Scientist: The target is a bacterial GAF domain-containing protein: MMSQPLDETTQELFFDVGRLKALHDLSLLDNNAETVYDRFTQLIHDVLGTPVALISLVAEDFQYFKSQIGLEEPWKSQGKTPLSHSFCQHVAATNQPLIVDNALENDLVKDNLAVRDMHVIAYLGIPLTLKDGTCLGSFCALDNQTKNWDADDLAIMQELG

The starting binder is: MSEEERELEEILERVRRYAKKGMKPSDIIGLLFLALMVFFENEGDEEKLNEVLDALEKVRKRR

Predicted starting complex, target first:
Amino acid sequence: MMSQPLDETTQELFFDVGRLKALHDLSLLDNNAETVYDRFTQLIHDVLGTPVALISLVAEDFQYFKSQIGLEEPWKSQGKTPLSHSFCQHVAATNQPLIVDNALENDLVKDNLAVRDMHVIAYLGIPLTLKDGTCLGSFCALDNQTKNWDADDLAIMQELG
Amino acid sequence: MSEEERELEEILERVRRYAKKGMKPSDIIGLLFLALMVFFENEGDEEKLNEVLDALEKVRKRR
């Protein structure tokens, strides 16, 4: 991305000091694991039938898994990755849903290391946006196979408004 | 009643009403996301949130 910001664009929103401060002040990155968040990821997994579901909080240079189900090692134990391995960074930066049927055919994410190293092929992510418009991360489902996200799955985006 | 608790109560009422009519997967996910948004911003009352999650889990199993 050019040095000209993603001010009303992706990059400037992504590095917004206010957003990063909100992550820190809410202690979301430092919280102990909360079992209630695991009920959310379990339900996504069960309802959508995807092997992986995440509540991912996106900080300046890493994503932190507030909750996960289905991740393999070493990602499960690490509890976070660099942004090089994050589709969720795009959700946080744009404050828009990201819908990927096949990462290998999507110019935004085909070179993301999560494809190579975590076998992420299909992705559906919804921004975790506070009432003041601050996006902290993504509530998402991942699959290592292509997915034809049907109209009912996509309608989730409309009902969230 | 706090604003968070009232919002979760409204979600719970919607779950219970729609459970009698059947819910699509997208309805379940949408209500789940609304509940997450309410709880996430406030980090509030787990007891009411758990009631909502219990109701959603029951609806999913009926399918």
């Amino acid at each position: 991305m050019m040095s000209q910001p993603l001010d009303e664009t992706t990059q400037e929103l992504f590095f917004d000091v206010g957003r990063l401060k909100a992550l820190h002040d809410l202690s979301l990155l430092d919280n102990n694991a909360e079992t209630v968040y695991d009920r959310f990821t379990q339900l996504i997994h069960d309802v959508l039938g995807t092997p992986v579901a995440l509540i991912s909080l996106v900080a300046e240079d890493f994503q932190y898994f507030k909750s996960q189900i289905g991740l393999e090692e070493p990602w499960k134990s690490q509890g976070k990755t660099p942004l090089s391995h994050s589709f969720c960074q795009h959700v946080a930066a744009t404050n828009q849903p990201l819908i990927v049927d096949n990462a290998l055919e999507n110019d935004l994410v085909k070179d993301n290391l999560a494809v190579r190293d975590m076998h992420v092929i299909a992705y559906l992510g919804i921004p975790l946006t506070l009432k003041d418009g601050t996006c902290l991360g993504s509530f998402c489902a991942l699959d290592n196979q292509t997915k034809n996200w049907d109209a009912d799955d996509l309608a989730i985006m409309q009902e969230l408004g | 009643m706090s604003e968070e608790e009232r919002e979760l109560e409204e979600i719970l009422e919607r779950v219970r009403r729609y459970a009698k009519k059947g819910m699509k997967p997208s309805d379940i996910i949408g209500l789940l996301f609304l509940a997450l948004m309410v709880f996430f911003e406030n980090e509030g009352d787990e007891e009411k949130l758990n009631e909502v999650l219990d109701a959603l889990e029951k609806v999913r199993k009926r399918r």

Colleague: Every structure and binding outcome here is computed, not measured.

Scientist: What does E43S+L53V do to the binder?

Colleague: Its loop residue Glu43 grazes target Leu26 and Tyr37, while Leu53, in helix 3, rests against target Arg39 and Phe40. The pair is predicted to destabilize the complex greatly. No reliable pose emerges, so neither substitution can be singled out.

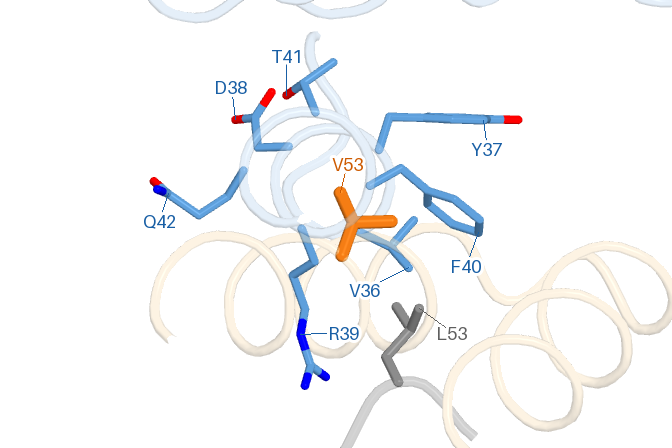
L53V, overlaid on the earlier pose near target Arg39 and Phe40, with the old side chain gray, the new one orange and target residues blue. The close-ups each come from a single predicted structure, whose polar contacts are dashed; the text follows the consensus of the predictions, so the two can differ.

Scientist: And L32Y+E43W+L49D?

Colleague: Besides Glu43, this replaces Leu32 in helix 2, which meets target Phe40, Leu43, Ile44 and Phe139, and Leu49 in helix 3, which meets target Val36 and Phe40. Severe destabilization is predicted, with no dependable pose. A hydroxyl and a charge may suit these greasy surfaces poorly.

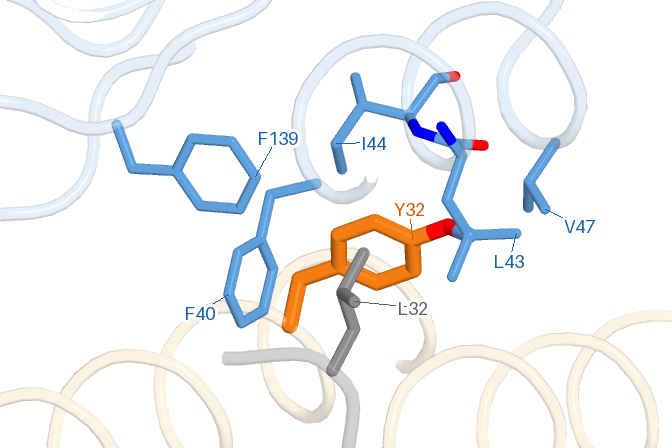
L32Y beside target Phe40, Leu43, Ile44 and Phe139.

Scientist: What about N50R alone?

Colleague: Asn50, in helix 3, hydrogen-bonds to target Arg39. Arginine is predicted to destabilize the complex sharply, leaving the binder's placement uncertain. In this background, a second positive charge near Arg39 may be unwelcome.

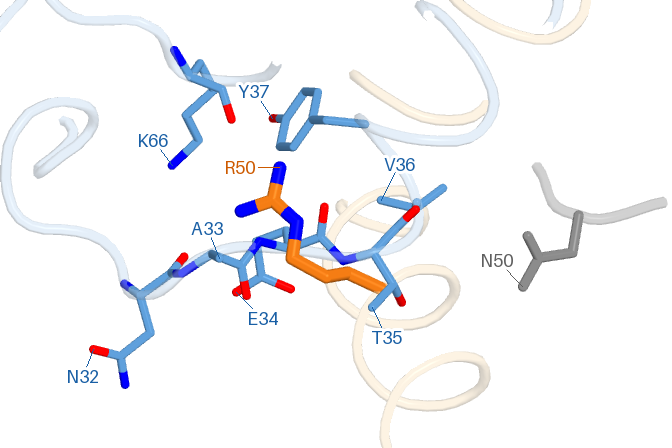
N50R, overlaid on the earlier pose near target Glu34, Val36 and Tyr37.

Scientist: How does E41D+L56R fare?

Colleague: Glu41, in helix 2, lies against target Leu130 and Lys131 and hydrogen-bonds to the latter's backbone. Leu56, in helix 3, skims target Leu43. This variant is predicted to destabilize the complex. The pose shifts and neither new residue keeps a steady contact; aspartate may be too short to reach that backbone.

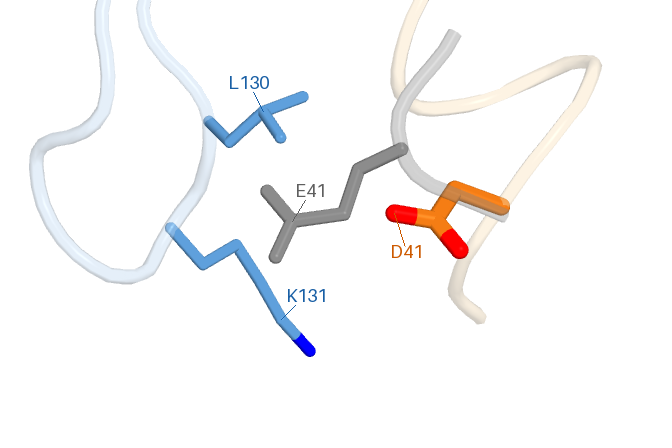
E41D beside target Leu130 and Lys131.

Scientist: What happens with L32F+F40Y+R60Y?

Colleague: Leu32 sits on the hydrophobic patch around target Leu43. The binder's Phe40, in helix 2, contacts target Leu28, Tyr37, Leu128 and Leu136, while Arg60, in helix 3, touches target Val47 and forms a salt bridge with Asp46. The complex is predicted to be far less stable. No trustworthy pose results, so crowding by the new rings is only a guess.

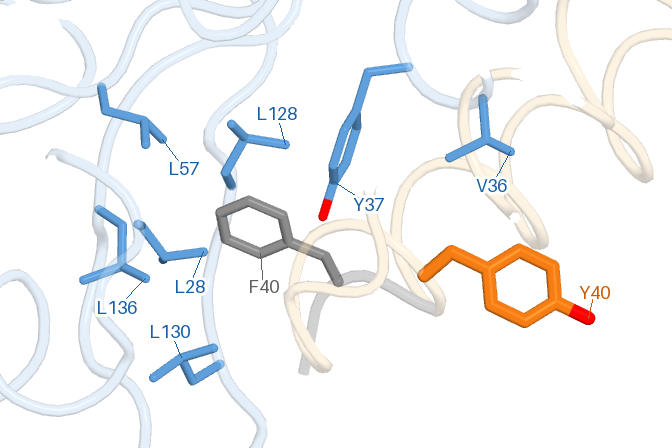
F40Y, overlaid on the earlier pose near target Leu28, Tyr37, Leu128 and Leu136.

Scientist: And F33I?

Colleague: Phe33, in helix 2, presses against target Ile126 and Phe139. Isoleucine is predicted to destabilize this complex greatly, and there is no credible pose to explain why. The starting binder remains the working design.

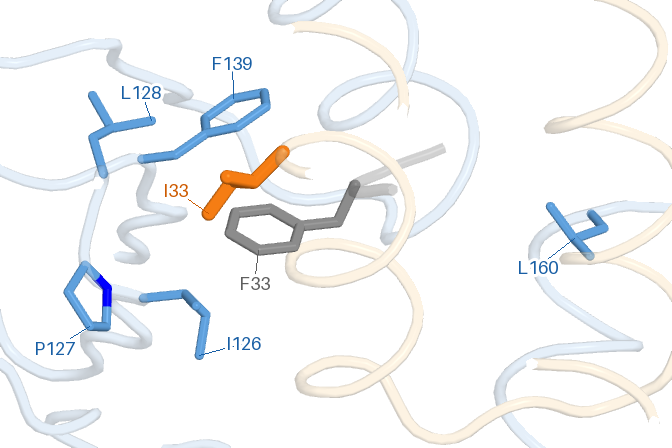
F33I near target Ile126, Leu128 and Phe139.

Scientist: What comes of D27E+L34M+F40L?

Colleague: All lie in helix 2. Asp27 sits near the like-charged target Glu159, Leu34 grazes target Leu160, and the binder's Phe40 lies among target Tyr37 and nearby leucines. Together they are predicted to stabilize the complex greatly, giving a new working design. Glu27 brushes target Leu160, Met34 packs against it, and Leu40 keeps target Tyr37. Binder Ile28 gains target Val47, while binder Leu36 loses target Leu128. Eased repulsion and better packing may contribute, but no substitution is isolated.

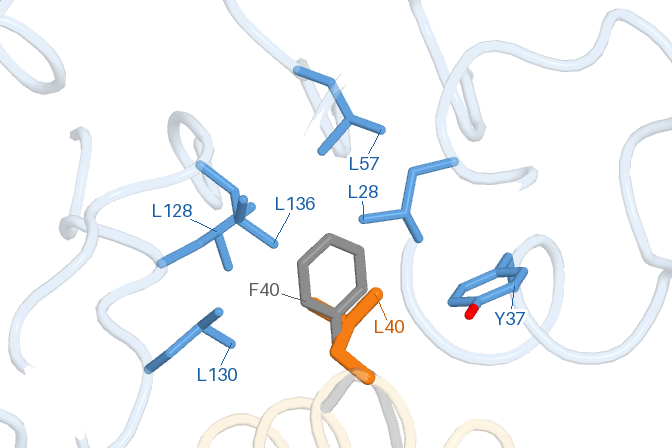
F40L among target Leu28, Tyr37, Leu128 and Leu136.

Scientist: From there, what does F39Y do?

Colleague: Phe39, in helix 2, leans on target Val36 and Tyr37. Predicted stability is essentially unchanged, so phenylalanine stays. Tyrosine keeps both contacts, suggesting that its hydroxyl adds little.

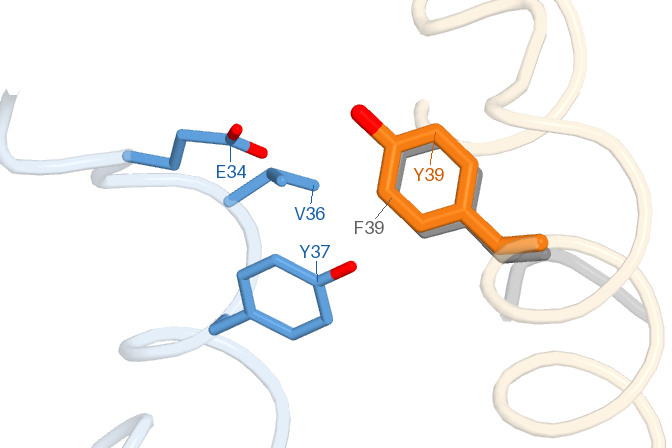
F39Y beside target Glu34, Val36 and Tyr37.

Scientist: And G30R+M37I?

Colleague: In helix 2, Gly30 scarcely reaches target Met157 and Leu160, while Met37 lies along target Leu128, Thr129 and Leu130. The pair is predicted to destabilize the complex. Arg30 only skims target Glu159 and Leu160, and Ile37 retains just Leu128, although binder Ile29 gains target Ile44. Shorter reach at position 37 may be part of the cost.

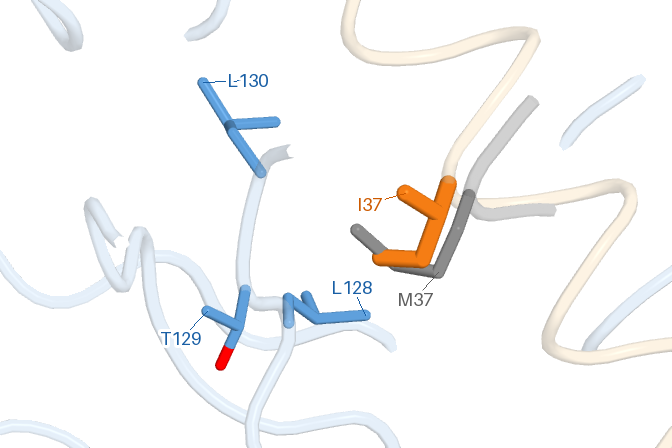
M37I beside target Leu128, Thr129 and Leu130.

Scientist: How about I29M+E46K+L53I?

Colleague: Ile29, in helix 2, contacts target Val47, Leu48 and Met157. Glu46, in helix 3, touches target Val36 near the like-charged Glu34, and Leu53 meets target Arg39 and Phe40. The prediction is strong destabilization. Lys46 forms a salt bridge with target Glu34 and Ile53 keeps its partners, but Met29 shifts to target Ile44, Val47, Phe139 and Ile156, and binder Ile28 loses Val47. Altered packing may outweigh the new charge pair.

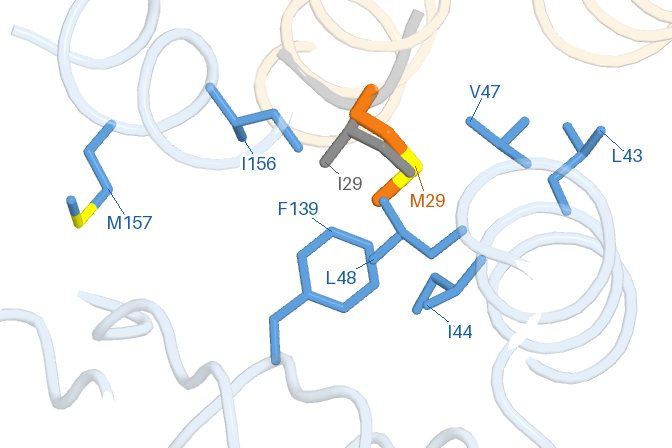
I29M among target Ile44, Val47, Phe139 and Ile156.

Scientist: What does E57D do?

Colleague: Glu57, in helix 3, forms a salt bridge with target Arg39 and touches target Leu43. The complex is predicted to be about as stable, and glutamate stays. Asp57 keeps Leu43 but loses the bridge and nears target Asp46, so that bridge seems dispensable.

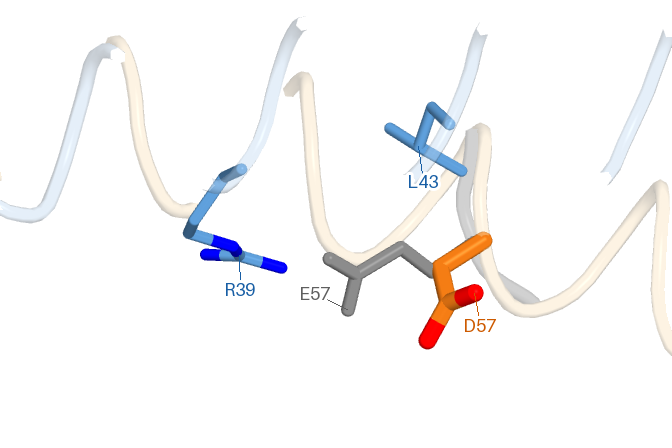
E57D beside target Arg39 and Leu43.

Scientist: And L36I+L53F+E57K?

Colleague: Leu36, in helix 2, nestles among target Tyr37, Phe40, Ile55 and Phe139, while binder Leu53 and Glu57 both meet target Arg39. These substitutions are predicted to destabilize the complex severely, with no reliable pose. Reshaped hydrophobic side chains or a lysine near Arg39 could be responsible.

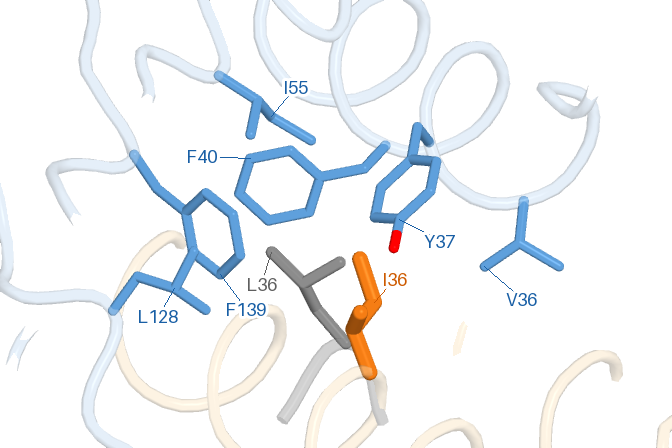
L36I among target Tyr37, Phe40, Ile55 and Phe139.

Scientist: What about F33I on the current working design?

Colleague: Here Phe33 contacts target Ile126, Pro127, Leu128, Phe139 and Gly161. This time isoleucine is predicted to stabilize the complex, and it is carried forward. It keeps Ile126, Phe139 and Gly161. Binder Leu36 regains target Leu128, Glu3 pairs with target Lys131, and Glu43 hydrogen-bonds to target Tyr37, although Ile28 loses target Val47 and Met37 loses target Leu130. Perhaps D27E+L34M+F40L seats the helix so that a smaller side chain now fits.

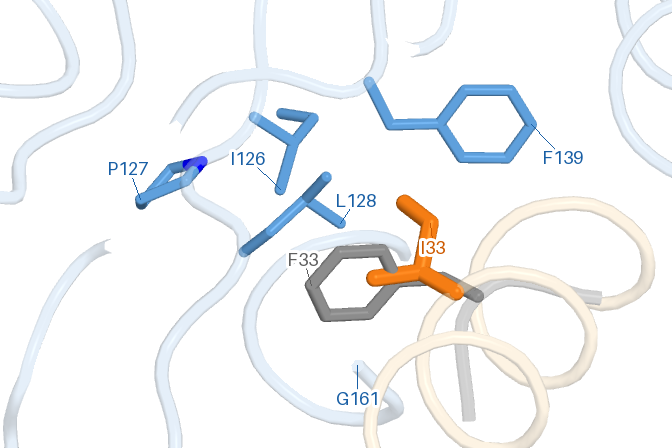
F33I near target Ile126, Phe139 and Gly161.

Scientist: How does L31F+M37E fare?

Colleague: In helix 2, Leu31 grazes target Leu160 and Met37 rests on target Leu128. The pair is predicted to stabilize the complex and joins the working design. Phe31 packs against Leu160, while Glu37 contacts target Leu128 and Thr129 and hydrogen-bonds to the latter's backbone. Either could explain the gain. Binder Ile28, Ile29 and Glu43 also pick up target Val47, Phe139 and Lys66 respectively, while Glu41 loses its packing against target Lys131.

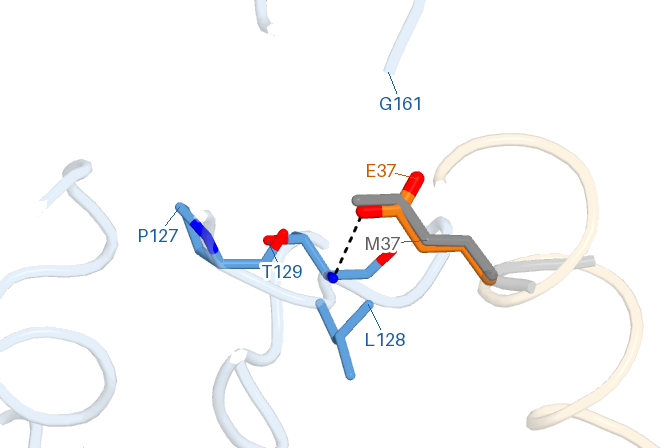
M37E beside target Pro127, Leu128 and Thr129.

Scientist: And I29V+N42D+K48N?

Colleague: Ile29 touches target Val47, Leu48, Phe139 and Met157; binder Asn42 and Lys48 have no lasting target contact. Predicted stability hardly moves, and the variant is not kept. Val29 meets target Ile44, Leu48 and Met157, apparently preserving enough hydrophobic packing.

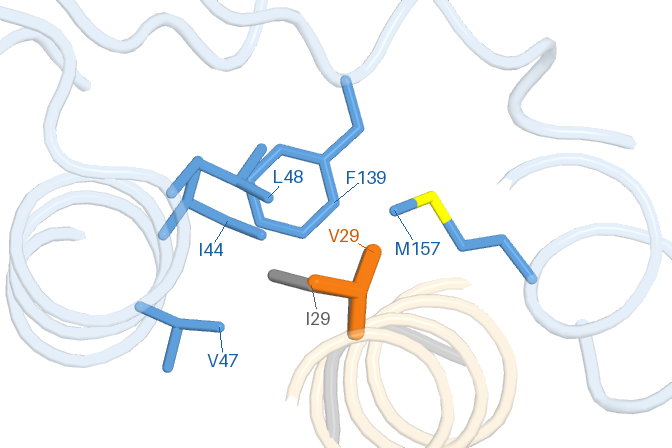
I29V among target Ile44, Leu48 and Met157.

Scientist: What happens with N50R+R60A?

Colleague: Asn50 still hydrogen-bonds to target Arg39, and Arg60 lies against target Asp46 and Val47. The predicted effect is roughly neutral, so the working design stands. Arg50 merely brushes Arg39, and Ala60 skims target Leu43 and Val47. The contacts do not reveal why N50R is tolerated now; both the background and position 60 differ.

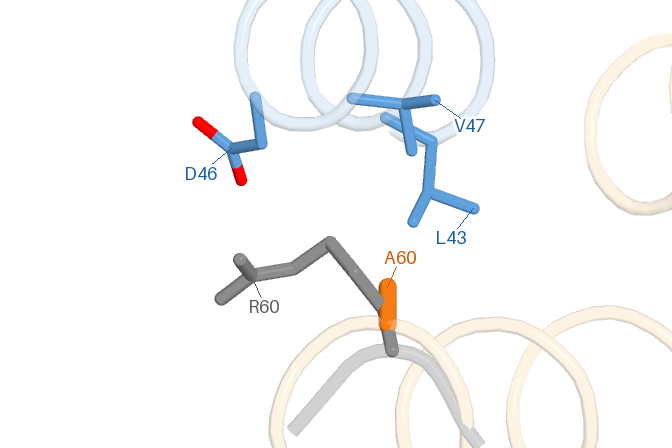
R60A near target Leu43, Asp46 and Val47.

Scientist: What about E43S+D54T?

Colleague: Glu43, though near target Glu34, packs against target Leu28 and Tyr37, hydrogen-bonds to that tyrosine and forms a salt bridge with target Lys66. Asp54, in helix 3, pairs with target Arg39. This variant is predicted to destabilize the complex greatly and is dropped. Ser43 hardly reaches Leu28 and Tyr37, and Thr54 offers Arg39 only a hydrogen bond. Losing both charge pairs is a plausible cause.

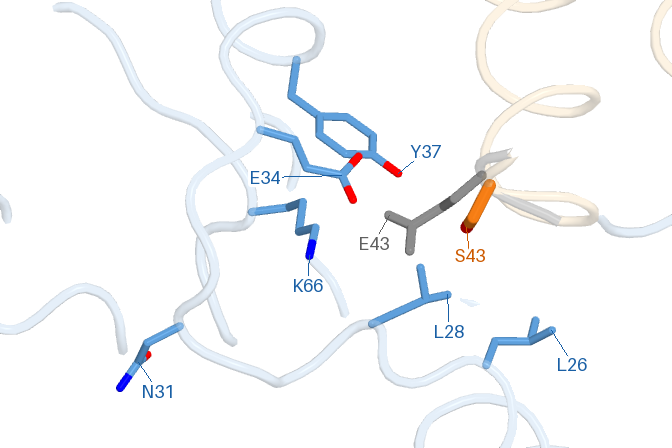
E43S near target Leu28, Glu34, Tyr37 and Lys66.

Scientist: Which design is best overall?

Colleague: The one carrying D27E+L31F+F33I+L34M+M37E+F40L, with a confidently modelled complex predicted to be far more stable than the starting one: MSEEERELEEILERVRRYAKKGMKPSEIIGFLIMALEVFLENEGDEEKLNEVLDALEKVRKRR

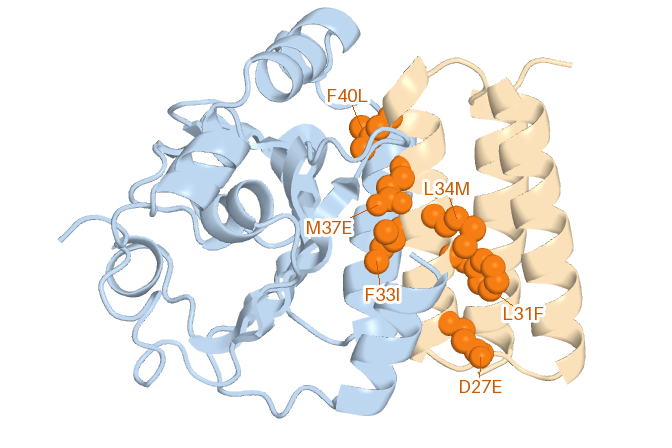
The whole final complex, with the target pale blue, the binder pale orange and side chains that differ from the start as orange spheres.

Scientist: So what does this target want from a binder?

Colleague: The predictions favor a hydrophobic face on helix 2. Binder Ile29, Leu32, Ile33, Leu36 and Leu40 cover the surface around target Tyr37, Phe40, Val47, Leu128 and Phe139, with Phe31 and Met34 against target Leu160 and either phenylalanine or tyrosine at binder position 39. Helix 3 adds Leu49 and Leu53 against target Phe40.

Around that core they favor acidic side chains with partners in reach: Glu37 at the target's Thr129 backbone, Glu43 at target Tyr37 and Lys66, and Asp54 at target Arg39. Binder positions 57 and 60 tolerate some shortening.

They argue against polar or bulkier replacements for the core leucines, shortening Glu41, and replacing Glu43 or Leu53, though all that evidence comes from combined substitutions. Background matters too: F33I is predicted to destabilize one complex and stabilize another.